# Reading the interface between a minibinder and DNA polymerase III subunit epsilon

The target is DNA polymerase III subunit epsilon from Pseudonocardiaceae, or possibly one domain of it: MATVRLLRIVGPCSYDARMTNPEVLWAEAQLLALDLESTDVDPRRDRIVTASIVTITPSPTGGKPQIETRNWLADPGVDIPDDATALHGITTDYARTHGRPAGEVVEEVSSHLARIWNAAVPLIAFNAPFDLTMLDAELRRHHGRGLDLSGPVVDPICIDRHLHPKRAEKRTLVNLCQHYKVRLDQAHTGADDAVAAARLAWRLAKAEPERIGRLTLGTLHNQQANWFREQQGARQRPPTPPRPVTSQRHRADRPTATADLRRSSRRQCLADTAGNHRHARPTSAAPQAWRTSSIARFLDS

The starting design is a 69-residue minibinder with three helices: MFYEDDQDRIYALLYLQFNAKQIFPGDFSSEEITELADQFLEEYKGEDLDYPEAFEKFEEFLEEVLEEE

Predicted structure:
Amino acid sequence: MATVRLLRIVGPCSYDARMTNPEVLWAEAQLLALDLESTDVDPRRDRIVTASIVTITPSPTGGKPQIETRNWLADPGVDIPDDATALHGITTDYARTHGRPAGEVVEEVSSHLARIWNAAVPLIAFNAPFDLTMLDAELRRHHGRGLDLSGPVVDPICIDRHLHPKRAEKRTLVNLCQHYKVRLDQAHTGADDAVAAARLAWRLAKAEPERIGRLTLGTLHNQQANWFREQQGARQRPPTPPRPVTSQRHRADRPTATADLRRSSRRQCLADTAGNHRHARPTSAAPQAWRTSSIARFLDS
Amino acid sequence: MFYEDDQDRIYALLYLQFNAKQIFPGDFSSEEITELADQFLEEYKGEDLDYPEAFEKFEEFLEEVLEEE
Repeated sequence: MATVRLLRIVGPCSYDARMTNPEVLWAEAQLLALDLESTDVDPRRDRIVTASIVTITPSPTGGKPQIETRNWLADPGVDIPDDATALHGITTDYARTHGRPAGEVVEEVSSHLARIWNAAVPLIAFNAPFDLTMLDAELRRHHGRGLDLSGPVVDPICIDRHLHPKRAEKRTLVNLCQHYKVRLDQAHTGADDAVAAARLAWRLAKAEPERIGRLTLGTLHNQQANWFREQQGARQRPPTPPRPVTSQRHRADRPTATADLRRSSRRQCLADTAGNHRHARPTSAAPQAWRTSSIARFLDS
Repeated sequence: MFYEDDQDRIYALLYLQFNAKQIFPGDFSSEEITELADQFLEEYKGEDLDYPEAFEKFEEFLEEVLEEE
């Protein structure tokens, strides 16, 4: 429950890591990263050729995170144009010979997401609307149902466009990775692209803690929806004064509910008297780093 | 506008489904939320709503569904 997570943020202002105000809130727990390669550029019509999902899980012992990679190759059932093959290396003949039936791939990918992707576990994807629209369209095509959008999204190109609307270079994964010093040895290798997107999102958030990194997942998710809409269409409407941004009426953003929360910082402020921390601090526990450090170090590398 | 073309559709779904699951935990299956969000989007396509306003109406829609059992 998202409200429960908000309460946890504003919980006791003791030594808890949440109370130390980390620079990037959403990177302290499990993450998913997704990459799709496709037959062409229309996500509602064109087909999946490969899917990669990388799951990054904090180690229970506080060491290196666990990295699980799942890869799928589909037979898309249509020709793969030479331009697409030039990008991802997969020919029509190869996909037809070695790929699995598209309906099975789409079912497995969506089921894997549905099992892990939830309010506490973001899905990171570079240009997420493309991948999610394509997966949704394929699921409707093969199985007659829409994609279960089970959790929040973190989309580094949407975030970068919001932070830096006037870049001269094209915003490709490669160019942004180069700009932010994210290692990407081979583009279009599925899992490597997915990991690069996660690292890029983390570097964007760390570079702007107040604007991005310290937003809760729910707030970041909801803000990206607004940013994307503005990026795609706001300038093409007839000139109308923009409405002030106001989300206070909405329950999803109303921590009114409960005891408090809103200013996650509010709970921090209440505990700024570090006195309680000094007294009740369980010196043994190294809340080491747990968790935060291992995933953050992985994303930072 | 809430959404006017297919490029915005997935982010509208992302917004509606994520926030509905926070307010109605356990009240709807994933399949039900997916289907109800689709119905809502078709009904409200092109309406002059921002996302918070659209979600408020979606919330009311979901509450009515729960009352009908």

The binder's first helix lies across a largely nonpolar patch that includes target Pro129, Leu132, Leu149 and Val153, and against a target helix bearing His221, Ala225 and Phe228. Charged target residues line the edges, among them Arg44, Arg140, Asp148 and Arg229. The binder's second helix sits by target Arg140 and Asp148, while its third reaches target Ala225 and Asn226.

Every structure and outcome here is a computer model's view of the interface, and none is a laboratory measurement. Each variant carries substitutions in the binder and is compared with its parent, the best design up to that point.

## Aspartate 8 to glutamate, tyrosine 51 to leucine

How does binding shift, if at all, with these two substitutions? Predicted binding shifts upward, and the variant becomes the parent.

Binder Asp8 only grazes target Phe228, Arg229 and Gln232, whereas the longer Glu8 rests against Phe228 and Gln232. Binder Leu51 keeps the tyrosine's contacts with target Ala225 and Asn226 and adds Arg229. Both plausibly fit this target helix more closely, but their contributions cannot be separated, and the pose also moves.

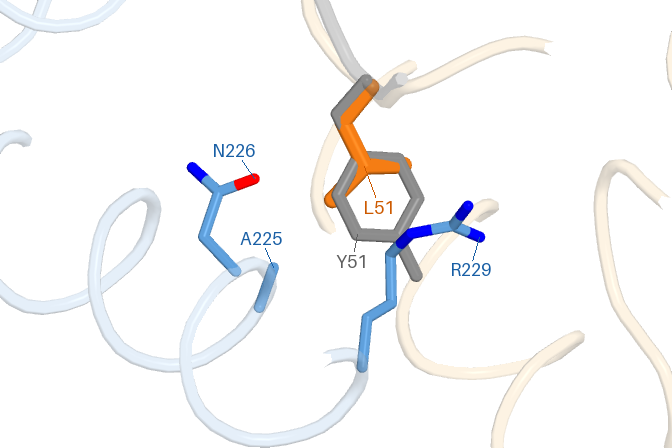
Tyrosine 51 to leucine near target Ala225, Asn226 and Arg229, with the old side chain gray, the new one orange and the target's residues blue. These views use one predicted model apiece and draw its polar contacts as dashes; the discussion ignores those that don't recur across predictions.

## Phenylalanine 18 to tyrosine

What does this substitution do to recognition of the target? Recognition is predicted to improve, so Tyr18 is carried forward.

Both rings lie against target Ala119, Pro152, Gly218 and His221, and the added hydroxyl has no evident hydrogen-bond partner. The benefit may come from a resettled pose, in which binder Glu8 gives up target Gln232 for a salt bridge with Arg229, and binder Lys21 hydrogen-bonds to the backbone of target Ser150.

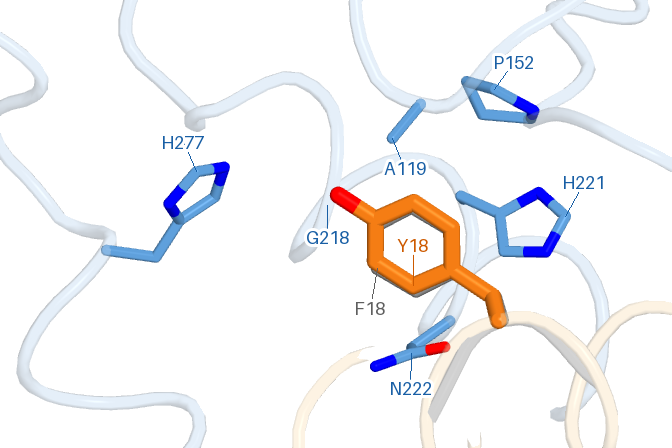
Phenylalanine 18 to tyrosine, with target Ala119, Pro152, Gly218 and His221.

## Tyrosine 15 to glutamate, aspartate 27 to glutamine

How would you characterise the effect of this pair? It is unfavourable: modelled binding suffers, and the parent stays.

Binder Tyr15 covers target Asn222 and Ala225, but Glu15 reaches only Ala225. Binder position 27 makes no lasting contact in either form. Trading a broad ring for a charged group is the likelier cause, though it is not tested alone. The salt bridge from binder Glu8 to target Arg229 also disappears.

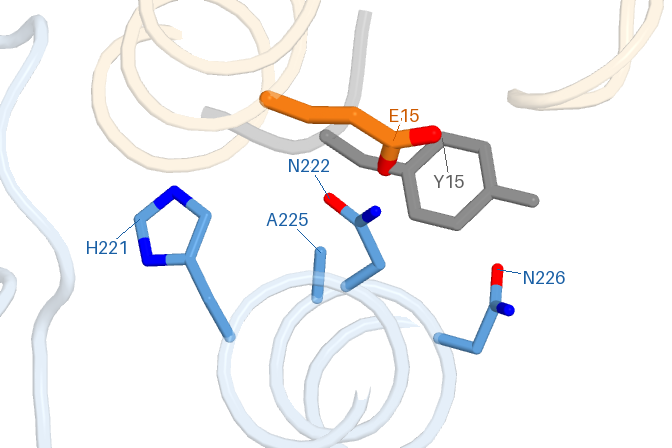
Tyrosine 15 to glutamate, with target His221, Asn222, Ala225 and Asn226.

## Aspartate 6 to glutamate, glutamate 32 to tyrosine, glutamate 47 to arginine, glutamate 69 to serine

Do these substitutions bring stronger binding? No, predicted binding roughly matches the parent's, and they are not kept.

Binder Asp6 forms a salt bridge with target Arg44. Glu6 loses that pairing but still touches Arg44 and adds target Thr133. The other positions have no steady partner on the target. The salt bridge therefore seems replaceable, at least in this combination.

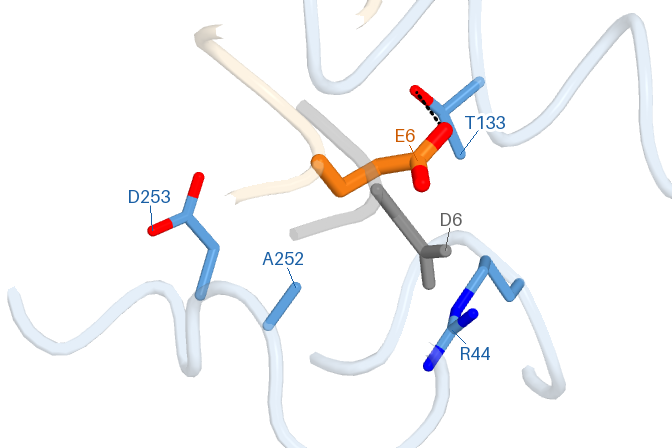
Aspartate 6 to glutamate, with target Arg44 and Thr133.

## Glutamine 39 to leucine

Does binding move with leucine here? Computed binding hardly moves, and the parent is retained.

Neither side chain at this position in the binder's second helix holds a contact with the target, so the extra nonpolar surface presumably has nothing there to cover.

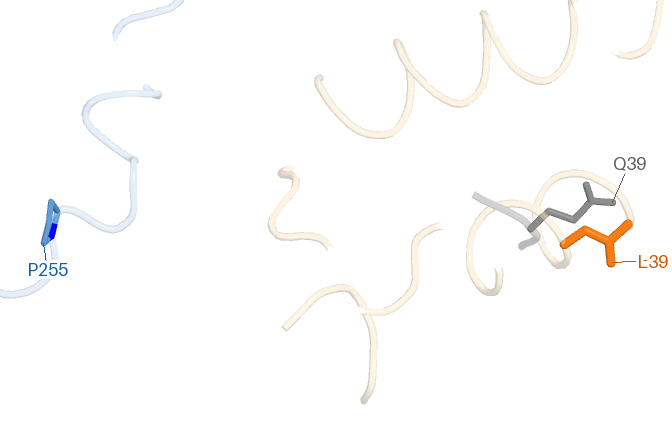
Glutamine 39 to leucine, with target Pro255.

## Glutamate 67 to aspartate

How does this substitution affect recognition? In the model, recognition looks essentially the same, and Glu67 stays.

The substitution shortens a side chain while keeping its charge. This position, near the end of the binder's third helix, does not engage the target before or after.

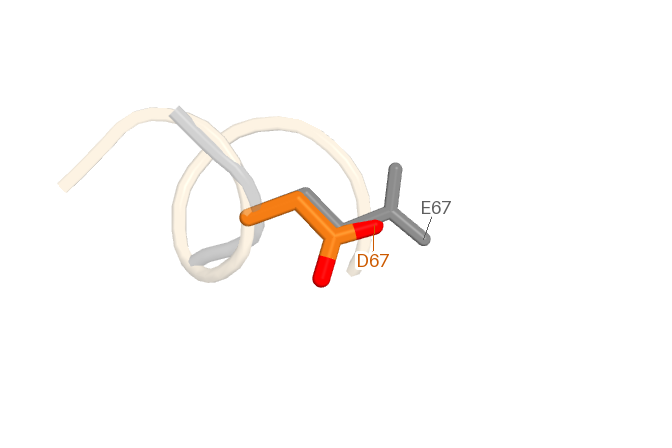
Glutamate 67 to aspartate, with no target residue close enough to draw.

## Glutamate 31 to leucine, phenylalanine 61 to valine

What effect does this pair have on binding? The predicted effect is neutral, so the parent stands.

Binder Leu31 leans on target Asp148, as the glutamate does, and adds a backbone hydrogen bond to it. Binder Val61 loses the packing and backbone hydrogen bond that Phe61 makes with target Arg254. Either these contacts matter little or the gain offsets the loss.

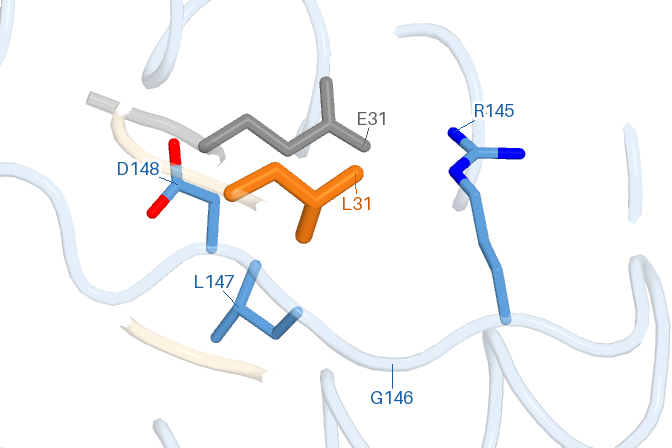
Glutamate 31 to leucine, with target Arg145, Gly146, Leu147 and Asp148.

## Tyrosine 3 to isoleucine, aspartate 6 to glycine, phenylalanine 61 to aspartate, glutamate 63 to lysine

Does this variant bind more strongly than its parent? No, predicted binding weakens sharply, and the variant is dropped.

The binder takes a different pose. Its Ile3 loses the tyrosine's hydrogen bond and packing with target Arg229, its Gly6 loses the salt bridge with target Arg44, and its Asp61 lets go of target Arg254. Binder position 63 has no stable contact either way.

Earlier variants tolerate losing the Arg44 salt bridge or the Arg254 contact, so the damage may be cumulative. Glycine could also loosen the first helix, and aspartate in place of a large nonpolar residue could unsettle the fold.

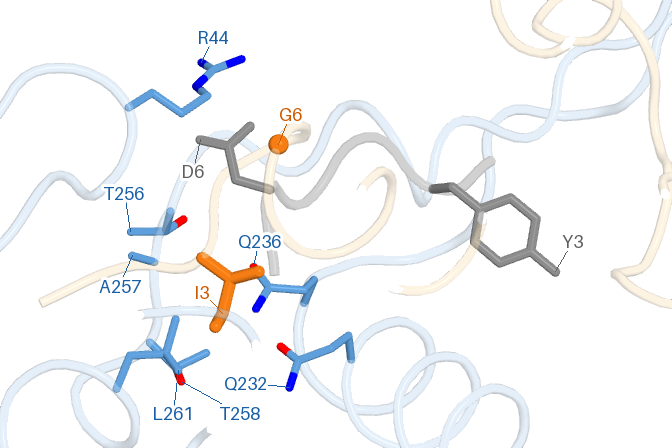
Aspartate 6 to glycine and tyrosine 3 to isoleucine, with target residues including Arg44, Gln232 and Gln236.

## Glycine 46 to threonine, glutamate 69 to aspartate

Which way, if any, does binding shift with this pair? No real shift is predicted, and neither substitution is kept.

Binder position 46 lies in a loop and position 69 ends the chain. Neither settles against the target in parent or variant, which fits the result.

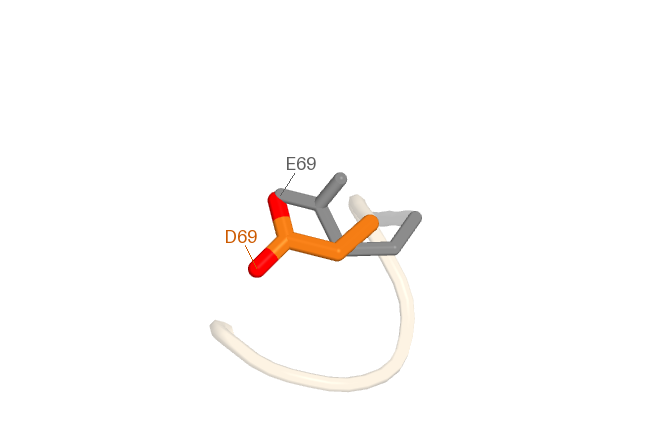
Glutamate 69 to aspartate, with no target residue near enough to show.

## Glutamine 7 to phenylalanine, glycine 26 to glutamate, glutamine 39 to leucine, proline 52 to glutamate

How well does this variant recognise the target? Better, according to the model, and all four substitutions pass into the new parent.

Binder Gln7 touches target Pro129 and Phe228. Phe7 keeps both and extends to target Pro43 and Phe130, a setting of prolines and aromatic rings that suits a flat, nonpolar side chain. Binder Glu26, Leu39 and Glu52 have no steady contacts, and the replaced Pro52 only brushes target Asn226.

Leu39 alone is neutral in an earlier variant, and the new packing makes Phe7 the most plausible contributor. The other substitutions could still act through the binder's shape.

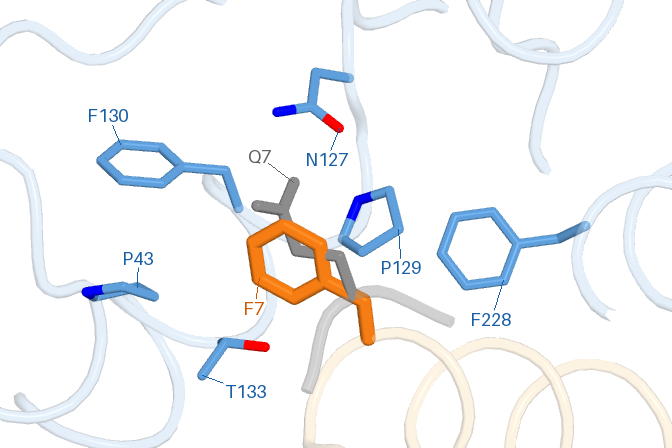
Glutamine 7 to phenylalanine, with target Pro43, Pro129, Phe130 and Phe228.

## Glutamate 59 to aspartate

How would you describe the effect of this substitution? It is strongly unfavourable in the prediction, and Glu59 stays.

The model finds no reliable pose for the variant. Binder Glu59 has no steady target contact to lose, so the contacts do not explain this. Aspartate suits helices less well than glutamate and might disturb the binder's third helix, but that is conjecture.

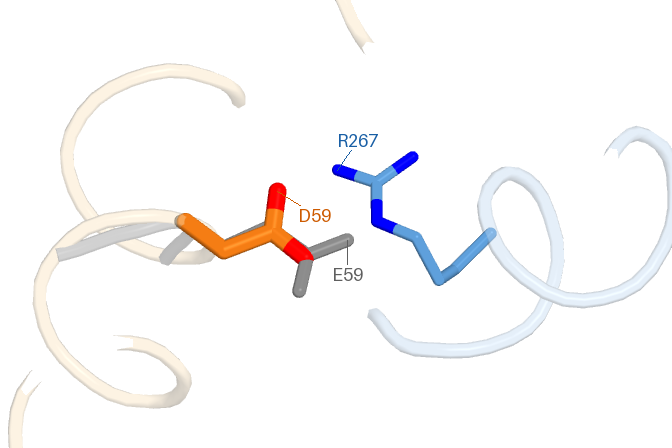
Glutamate 59 to aspartate, laid onto the parent's pose, with target Arg267.

## Tyrosine 44 to phenylalanine, glutamate 69 to glutamine

Does this pair strengthen binding? No, modelled binding is much weaker, and the parent remains.

Neither binder position holds on to the target, so any effect is probably indirect. As the pose moves, binder Glu8 loses target Arg229, binder Asp5 loses target Gln232, and binder Arg9 approaches the like charge of target Arg140. Position 69 accepts serine and aspartate in other variants, which casts suspicion on Phe44 without isolating it.

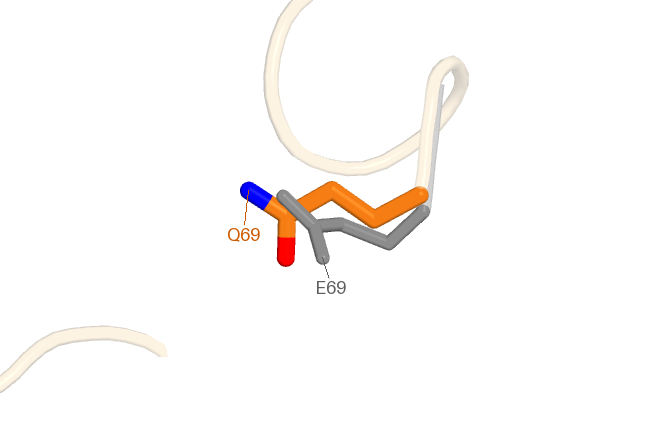
Glutamate 69 to glutamine, with no target residue within drawing range.

## Phenylalanine 2 to leucine, leucine 14 to alanine

Do these substitutions shift binding? Predicted binding stays about level, and the parent is unchanged.

Binder position 2 hydrogen-bonds to target Arg229 through its backbone, which leucine preserves. Binder Leu14 nestles among target Trp117, Leu132, Leu149, Val153 and His221, whereas Ala14 keeps only the backbone hydrogen bond to His221. Surprisingly, losing that packing carries no clear cost. New contacts in the adjusted pose, such as binder Ile10 against target Asp136, may compensate.

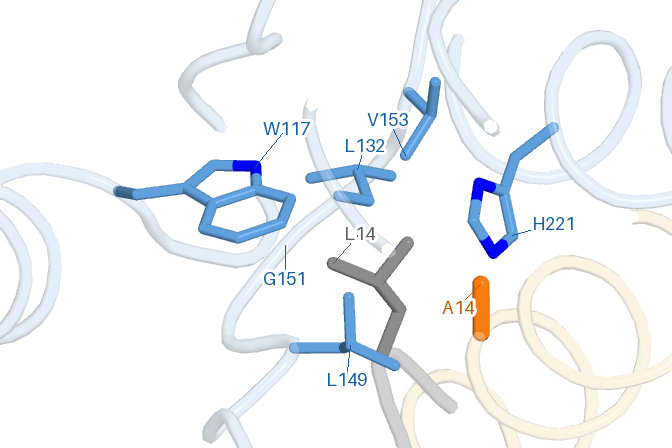
Leucine 14 to alanine, with target Trp117, Leu132, Leu149, Val153 and His221.

## Lysine 57 to glutamate

What does reversing this charge do to recognition? Computed recognition is essentially the same, so Lys57 remains.

This position in the binder's third helix has no persistent target partner with either charge, so there is apparently no interface pairing to make or break.

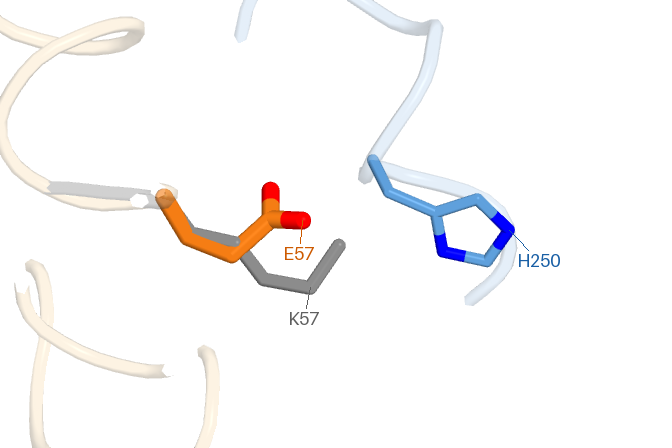
Lysine 57 to glutamate, with target His250.

## Leucine 14 to alanine, threonine 34 to alanine

What is the effect of these two alanines? It is neutral in the model, and neither is carried forward.

Binder Ala14 again keeps only its backbone bond to target His221. Binder Thr34 hydrogen-bonds to target Asp148 and the backbone of Leu149, while Ala34 merely grazes target Leu147. Evidently a side chain can look well connected without being essential to the prediction.

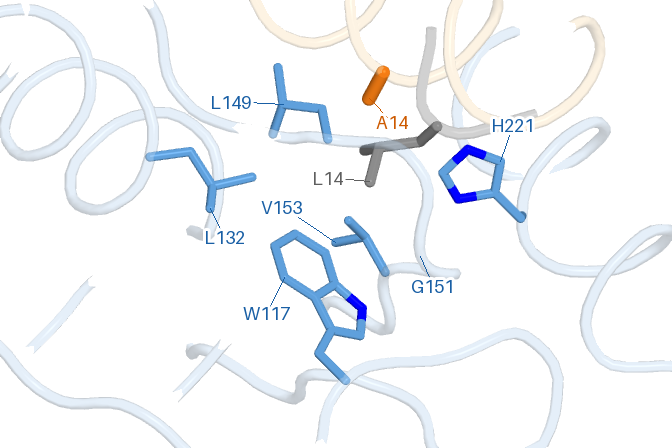
Leucine 14 to alanine, amid target Trp117, Leu132, Leu149, Gly151, Val153 and His221.

## Phenylalanine 2 to leucine, tyrosine 18 to leucine, glutamate 31 to lysine, glutamate 59 to arginine

Does stronger binding result from this set? No, predicted binding falls steeply, and the parent is kept.

Binder Leu18 still meets target Pro152 and His221 and adds Gly151, but loses the ring's reach to Ala119 and Gly218. Binder Leu14 also loses its backbone bond to target His221. Binder Lys31 gives up the backbone bond to target Asp148, binder Leu2 keeps its bond to target Arg229, and binder Arg59 has no lasting contact.

Losing the ring is a plausible cause, but position 59 is sensitive on its own, so the blame cannot be assigned.

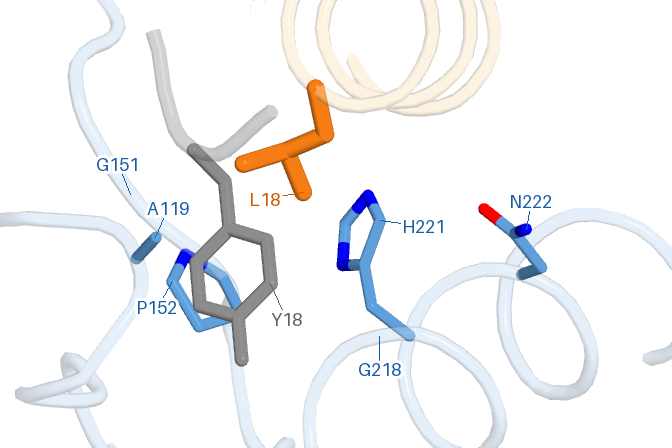
Tyrosine 18 to leucine, with target Ala119, Gly151, Pro152, Gly218 and His221.

## The resulting design

The best design overall is the variant that introduces Phe7. It differs from the start by Phe7, Glu8, Tyr18, Glu26, Leu39, Leu51 and Glu52. Its predicted binding is far better than the starting design's, and the model is confident of its interface.

Its sequence is: MFYEDDFERIYALLYLQYNAKQIFPEDFSSEEITELADLFLEEYKGEDLDLEEAFEKFEEFLEEVLEEE

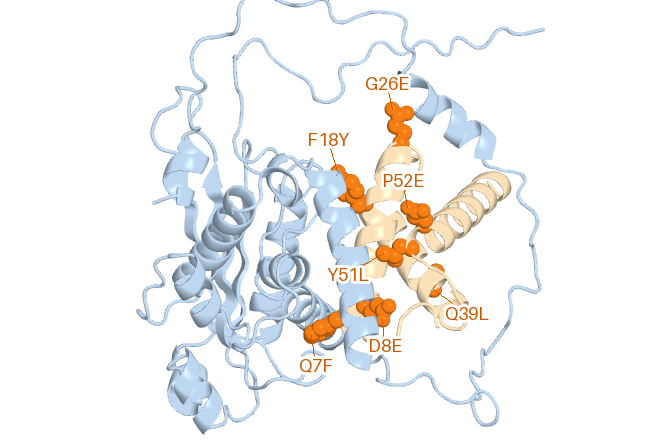
The whole final complex, with the target pale blue, the binder pale orange and the side chains that differ from the start as orange spheres.

## What this target wants from a binder

The predictions favour a first helix rich in aromatic side chains. Binder Tyr18, against target Ala119, Pro152, Gly218 and His221, is the only substitution shown to help on its own. Binder Phe7 among target Pro43, Pro129, Phe130 and Phe228, and binder Tyr15 over target Asn222 and Ala225, have support from combined substitutions. Binder Ile10 and Tyr11 pack around target Pro129, though neither is varied.

At the edges, the models favour binder Glu8 by target Phe228 and Arg229, together with binder Leu51 on target Ala225, Asn226 and Arg229. Binder Asp6 pairs with target Arg44, but glutamate is tolerated there. Binder positions 14 and 34 accept alanine despite their contacts.

The predictions argue against aspartate at binder position 59 and, less certainly, against glutamate at 15, leucine at 18, phenylalanine at 44, or removing the contacts at 3, 6 and 61 together. Substitutions away from the interface are often neutral, but even conservative ones can cost much of the predicted binding.